# Editing a minibinder against major tail protein

The target is major tail protein.

Target sequence: MAQLSWGKPTIEFGKCVNGATPSEWTKLGCDPVESSTKLTPTKGEKKEAKVEGGENEAVKYARNTYAFEFEIRAAKGREKPIKDSDGVVEGEYAFRLTPEDETCEGILIERSVVSVEESYDTAEGKKWKYTVDVLKPATGDQVKPYTPATPAE

Starting binder: MAPEESSEDRFLRFLIRFLQQLLAAGGPDPEEYQQLLEVLREMLEDNEENDRAEEEAARRAAAR

Predicted starting complex, target first:
Amino acid sequence: MAQLSWGKPTIEFGKCVNGATPSEWTKLGCDPVESSTKLTPTKGEKKEAKVEGGENEAVKYARNTYAFEFEIRAAKGREKPIKDSDGVVEGEYAFRLTPEDETCEGILIERSVVSVEESYDTAEGKKWKYTVDVLKPATGDQVKPYTPATPAE
Amino acid sequence: MAPEESSEDRFLRFLIRFLQQLLAAGGPDPEEYQQLLEVLREMLEDNEENDRAEEEAARRAAAR
């Protein structure tokens, strides 16, 4: 499965309010592990409606799905940016991602379900991997382009 | 007839343009980006097929 990686983007999040994006956004507070920030678009499966005799009456594709993920190195004194209970995050979250390359647009995810898992690497130590399963918001689509306001110099 | 491109399709076209720019600049993972480009193009084609199917269904319903 092909993935898009954003190097070291700025990641902001907030808990959804009534199926909408939050009024206040929280920065991740640390850089994600380099090249760990990935978007995985997945094609919807083909659906066929058949008539007697096995011929297709209609062909349609299921909704595309999107997953977003990133990793954070666990360090002494660092808390998880989003609290979980055994890897399960309660509630729904919105995310917006600003790429390091200021010439490209970022991503707005208005509604998602988050999970987190720990991993250990002898060379790199302990990490937290956040998986963001994108949901369709009440209005609009699962993903949107995001252009942050032009920063002051 | 008003253009009614979904925000998903606009986002997919943006990603395609973005990846093409990354490939032209000689990014570090050209094979992975090329694979993703193919997936994104297929997703747009599938969305168009769904739109056509919905238009046909609407015409049949209107003819009743």

All structures and binding effects here are model predictions, not measurements.

## Step 1

E8R reverses a charge on binder helix 1, and E54L removes one on helix 2. The starting design, the first reference, has no reliable pose to show contacts. The variant ranks worse, and its placement is uncertain too.

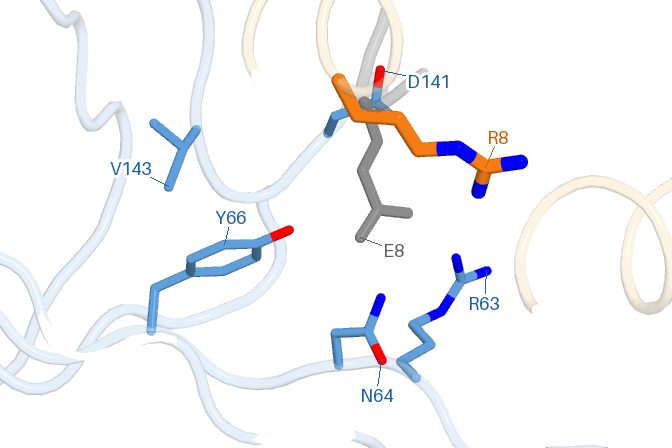
E8R near target R63, N64 and Y66, with the old side chain gray, the new one orange and target residues blue. Here and below, any dashes link polar atoms that lie close in one sampled model; some don't hold up in repeat predictions, and the text doesn't count them.

## Step 2

F11W and L12W enlarge neighboring helix 1 residues, while V39D adds an acid to helix 2. None has known contacts. The result scores below the reference, again without a dependable pose to explain why.

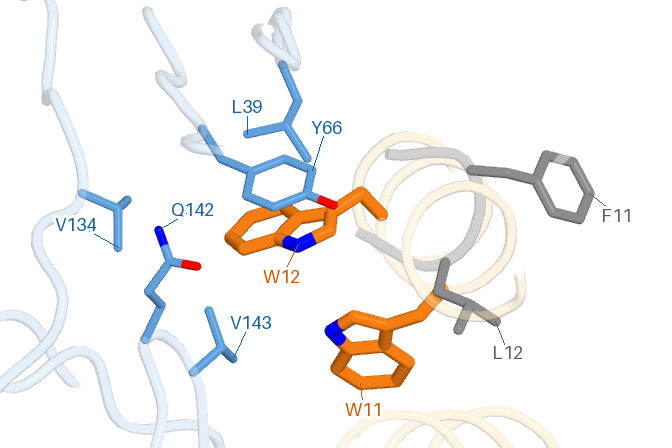
F11W and L12W near target L39, Y66 and V143, with the old binder laid onto the new pose.

## Step 3

E8I trades an acid for a hydrophobe, and L36M makes a helix 2 side chain more flexible. Their partners are unknown. Predicted affinity is lower, and the binder's position stays unresolved.

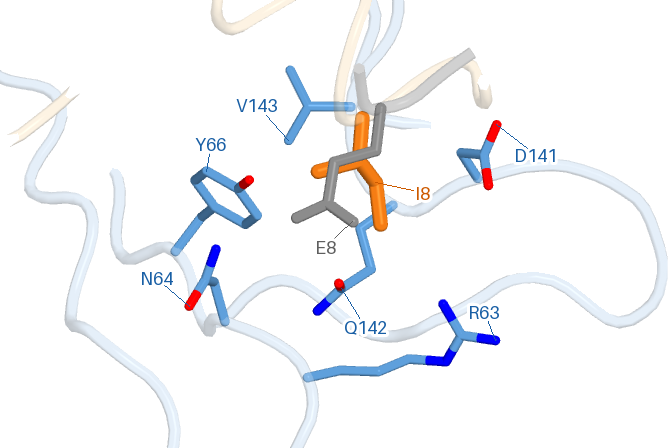
E8I near target R63, Y66 and V143.

## Step 4

F11T shrinks a helix 1 residue, while V39L and A53V enlarge two on helix 2, all without established contacts. This design ranks better and becomes the reference.

A credible pose appears. T11 packs against target Y66 and V143, L39 grazes target A2 and P41, and V53 has no consistent partner. Threonine may fit where phenylalanine was too bulky, though no edit is tested alone.

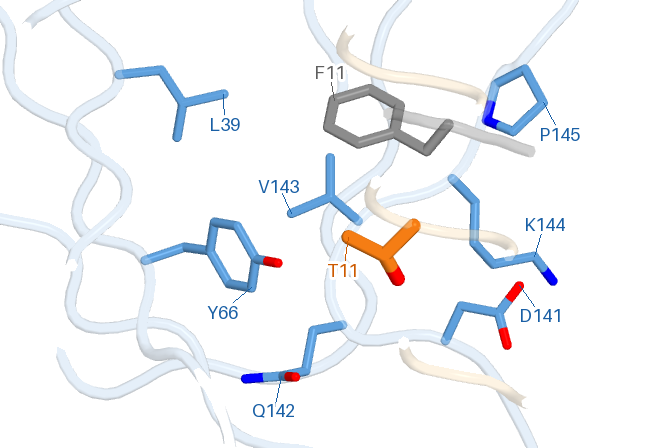
F11T among target L39, Y66 and V143.

## Step 5

The edits are L12Q, L36Y and M43K. Binder L12 brushes target N64 and Y66, L36 rests on target A2, L4 and P41, and M43 lies against target P41, K43 and N64.

Together they are predicted to weaken binding, and the pose becomes unreliable. Replacing hydrophobes with more polar groups, including a lysine beside target K43, may be responsible.

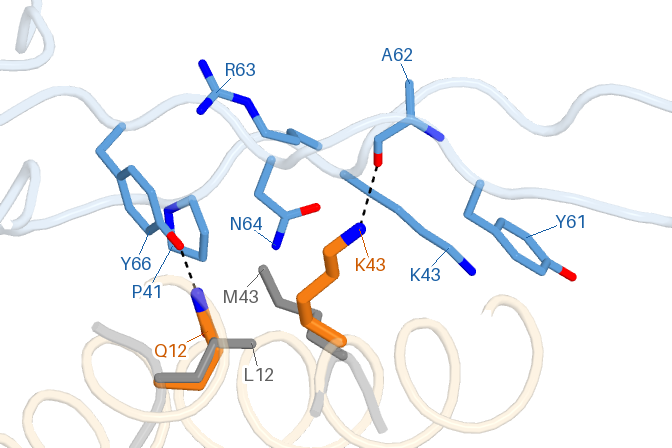
M43K and L12Q near target P41, K43, N64 and Y66.

## Step 6

E8W and T11F put aromatics on helix 1, where E8 forms a salt bridge with target R63 and T11 contacts target Y66 and V143.

Predicted affinity is far lower, with no trustworthy pose. Tryptophan cannot keep the charge pair, and restoring phenylalanine may crowd the interface.

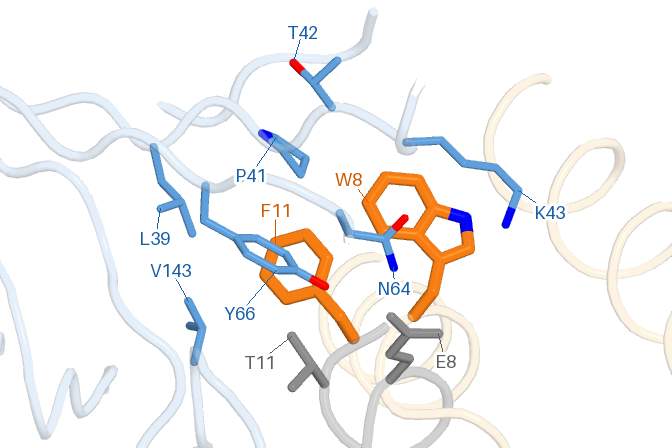
E8W and T11F near target N64, Y66 and V143.

## Step 7

D46N neutralizes a helix 2 acid that pairs with target K43 and touches target Y61. E54D shortens the acid paired with target K60. The variant scores above the reference and replaces it.

N46 keeps only the Y61 contact, and D54 retains its bridge. Binder E49 and V53 gain packing on target Y61 and K60, respectively. Better seating of helix 2 may outweigh the lost bridge and some lost helix 1 contacts.

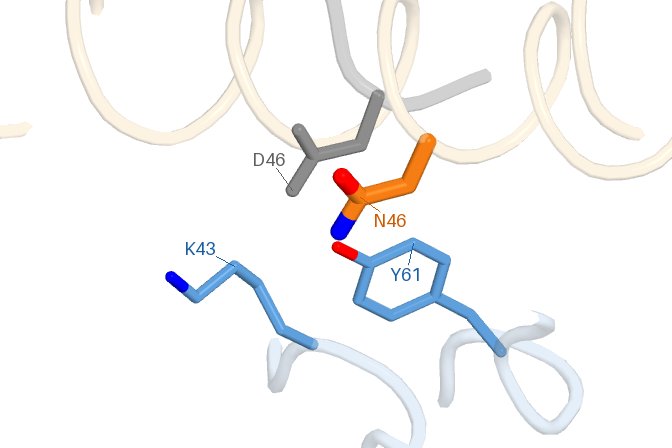
D46N beside target K43 and Y61.

## Step 8

F14L and L36A reduce two hydrophobes. Binder F14 contacts target I107 and V143–P145, while L36 covers target A2–L4 and P41. Predicted affinity is higher, so both edits carry forward.

L14 keeps V143–P145, and A36 only skims A2 and Q3. Binder L22 regains target L4 and W6, while F18 loses target L4 and C104. Smaller side chains may let the helices settle differently.

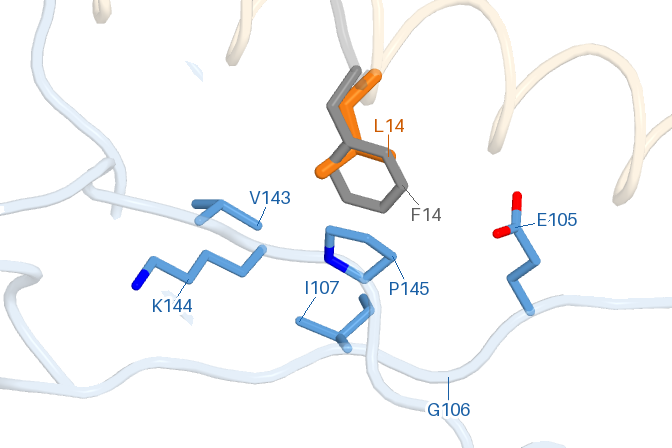
F14L beside target I107, V143, K144 and P145.

## Step 9

This step combines L22T, E42N and N46T. Binder L22 sits on target L4 and W6, E42 pairs with target K43, and N46 touches target Y61. The design ranks far worse.

T22 has no stable contact. N42 and T46 both hydrogen-bond to K43, which probably cannot repay the lost salt bridge and hydrophobic packing.

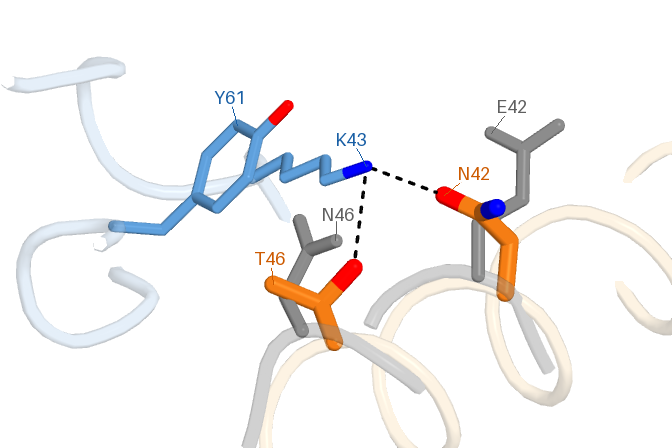
N46T and E42N beside target K43 and Y61.

## Step 10

A25R, A36V and N46R enlarge binder residues that touch, respectively, target D101, A2 and Q3, and Y61. The set is predicted to weaken binding greatly.

R25 gains a salt bridge to D101 and a hydrogen bond to target T103, and V36 packs more fully. However, R46 brings positive charge close to target K43, and binder L15 and L22 lose target L39 and L4. Repulsion and disturbed packing may outweigh the gains.

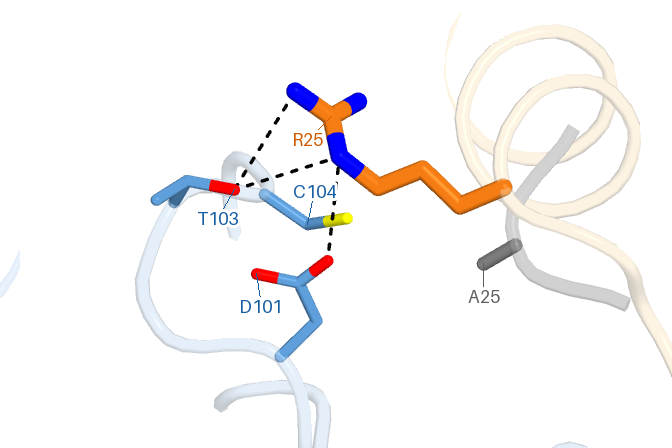
A25R near target D101, T103 and C104.

## Step 11

R10M and E42Q neutralize the salt-bridge partners of target D141 and K43. L15I reshapes a residue lying on target L39 and Y66. The variant scores far below the reference.

M10 still touches D141, Q42 hydrogen-bonds to K43, and I15 adds target L4. Both bridges are gone, a likely cost, as is binder S7's hydrogen bond to D141.

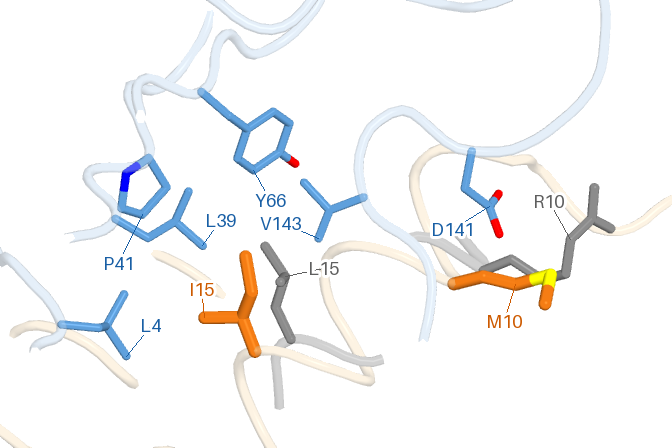
L15I and R10M near target L39, Y66 and D141.

## Step 12

The edits are T11R, L15V and N50I. Binder T11 and L15 share target Y66, while N50 packs on target K60 and Y61 and hydrogen-bonds to the Y61 backbone.

Predicted affinity falls sharply, and the pose is uncertain. Arginine may be too large at 11, and isoleucine cannot make N50's side-chain hydrogen bond.

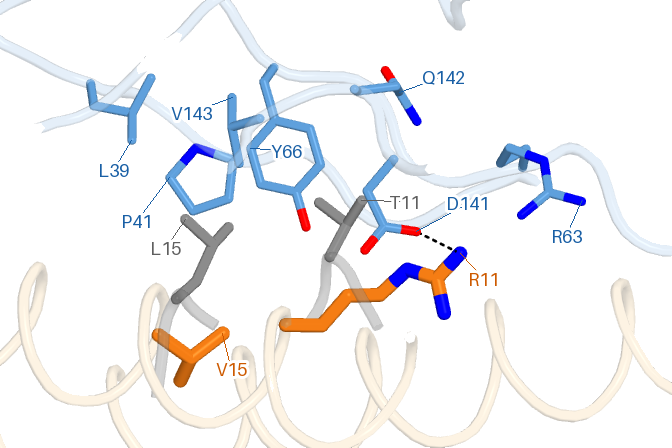
T11R and L15V near target L39, Y66 and V143.

## Step 13

T11E adds charge against target Y66 and V143, and N46S shortens the residue touching target Y61. The pair ranks far worse.

The binder shifts. E11 hydrogen-bonds to target Y66 and Q142 but approaches the like-charged D141, while S46 merely grazes target K43. Repulsion and the lost Y61 packing could both contribute.

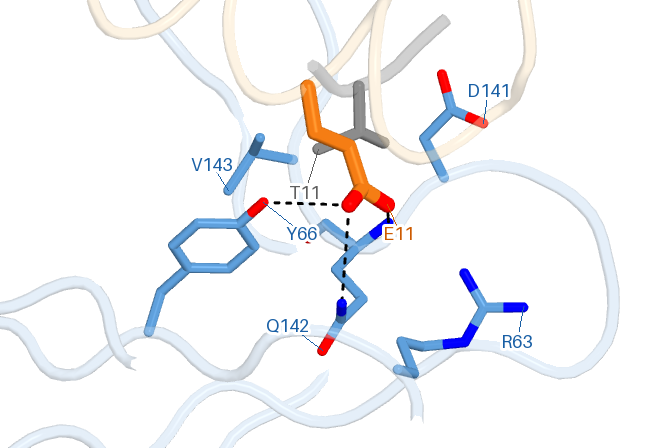
T11E among target Y66, D141, Q142 and V143.

## Step 14

F18Y adds a hydroxyl to a ring contacting target E105, I107 and P145. M43H replaces a flexible chain lying across target P41, K43, N64 and Y66.

The result scores far below the reference and lacks a reliable pose. Either site may accommodate a polar ring poorly.

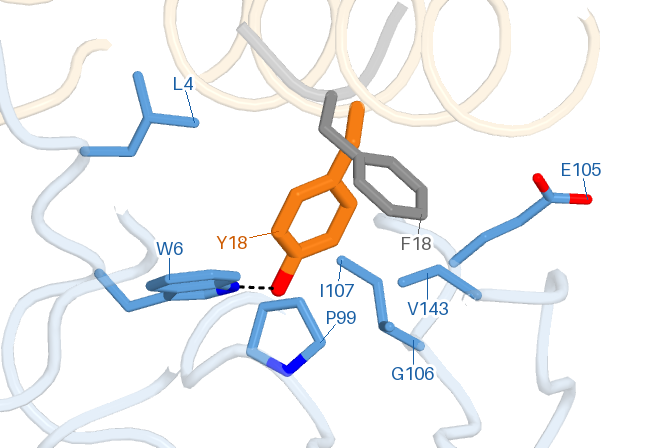
F18Y near target L4, W6, E105 and I107.

## Step 15

F18L replaces that same ring, G27S alters a binder loop residue with no regular target contact, and E49H changes a residue touching target Y61. The combination is predicted to strengthen binding and becomes the reference.

L18 packs on target L4 and E105. H49 keeps Y61 and adds a hydrogen bond to the target V59 backbone, while S27 has no steady partner. The new bond or leucine's fit could explain the gain.

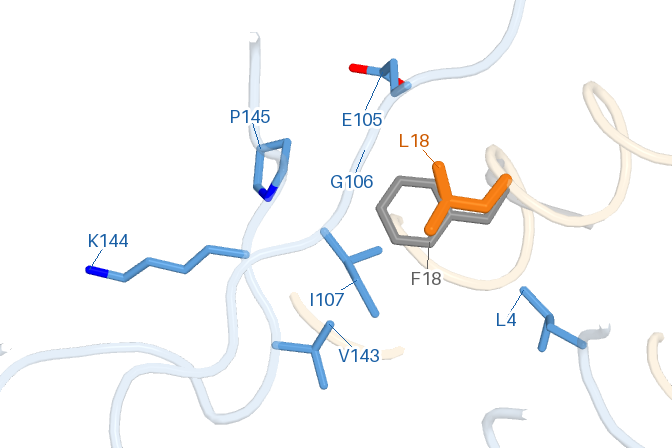
F18L near target L4, E105 and I107.

## Step 16

R17L, N47G and D54W replace polar contacts: binder R17 and D54 form salt bridges with target E105 and K60, and N47 hydrogen-bonds to target N64.

Predicted affinity is much lower, with no credible pose. None of the replacements can preserve those interactions, and glycine may also loosen helix 2.

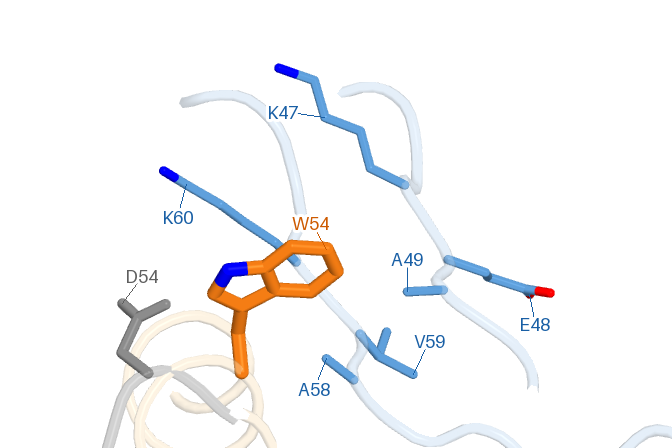
D54W near target V59 and K60.

## Step 17

R10S, L15T and Q21L all lie on helix 1. R10 pairs with target D141, L15 contacts target L39 and Y66, and Q21 hydrogen-bonds to target E105. The design ranks far worse.

In a shifted pose, S10 loses contact, T15 only brushes target L39 and V143, and L21 meets target W6. Binder E8 also loses its bridge to target R63, suggesting that helix 1 is less well anchored.

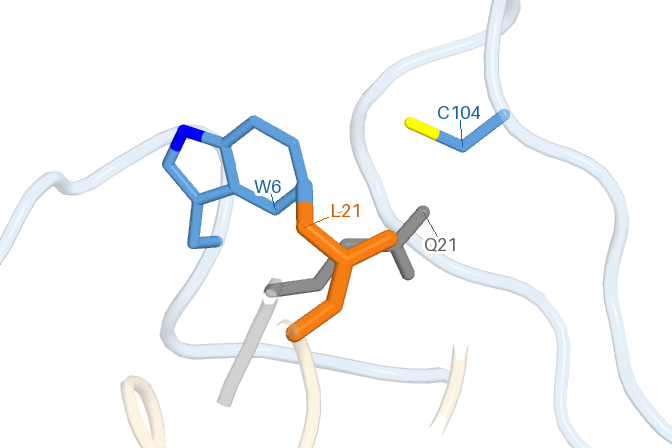
Q21L near target W6 and C104, with the old binder laid onto the new pose.

## Step 18

L15W enlarges the residue on target L39 and Y66. R17H changes the partner of target E105, and N50K replaces the hydrogen-bond partner of the target Y61 backbone.

The variant scores far below the reference, and its placement is unclear. Crowding at 15, a lost bridge and a lysine near target K60 are all plausible causes.

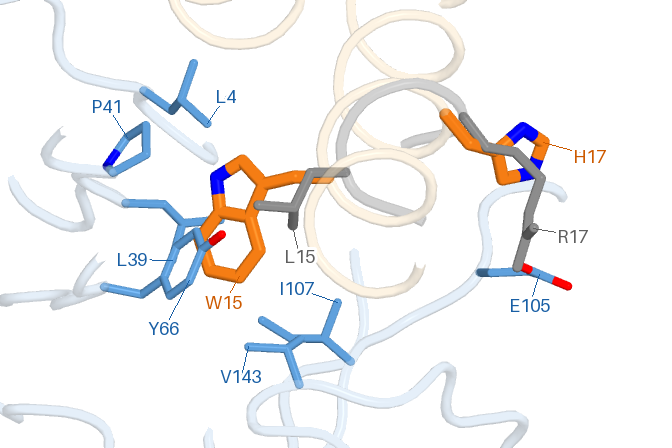
L15W and R17H near target L39, Y66 and E105.

## The resulting design

The best design comes from step 15 and also carries the edits of steps 4, 7 and 8. It ranks far better than the start and has a confidently predicted interface.

Final binder: MAPEESSEDRTLRLLIRLLQQLLAAGSPDPEEYQQALELLREMLENNEHNDRVDEEAARRAAAR

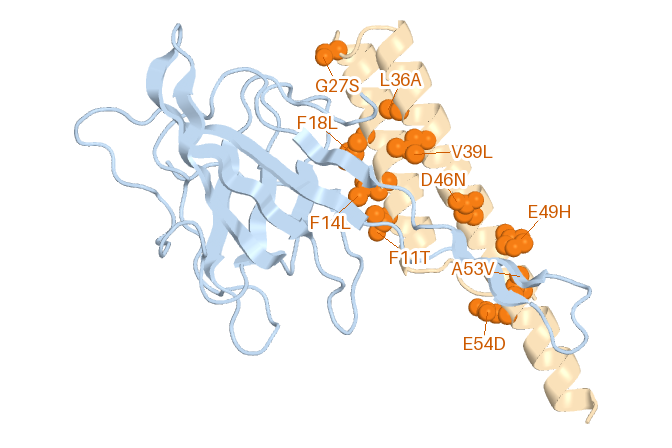
The final complex, with the target pale blue, the binder pale orange and side chains that differ from the start as orange spheres.

## What the target wants

Every step combines edits, so preferences at single positions are inferences.

On binder helix 1, the predictions favor modestly sized side chains: a small, uncharged T11 against target Y66 and V143, and leucines at 14, 15, 18 and 22 covering target V143–P145, L39, Y66, L4 and W6. On helix 2, they favor a small residue at 36, with L39 and M43 against target P41.

Around this packing, they favor complementary charges: binder E8, R10, R17, E42 and D54 opposite target R63, D141, E105, K43 and K60, respectively. Binder Q21, N47, H49 and N50 supply hydrogen bonds to target E105, N64 and the V59 and Y61 backbones, while a neutral N46 rests on Y61.

The predictions disfavor bulky or charged residues at binder 11, polar replacements for the packing hydrophobes, removal of those charge pairs, and like charges beside target K43 or D141. New contacts often accompany a worse ranking when established ones are lost.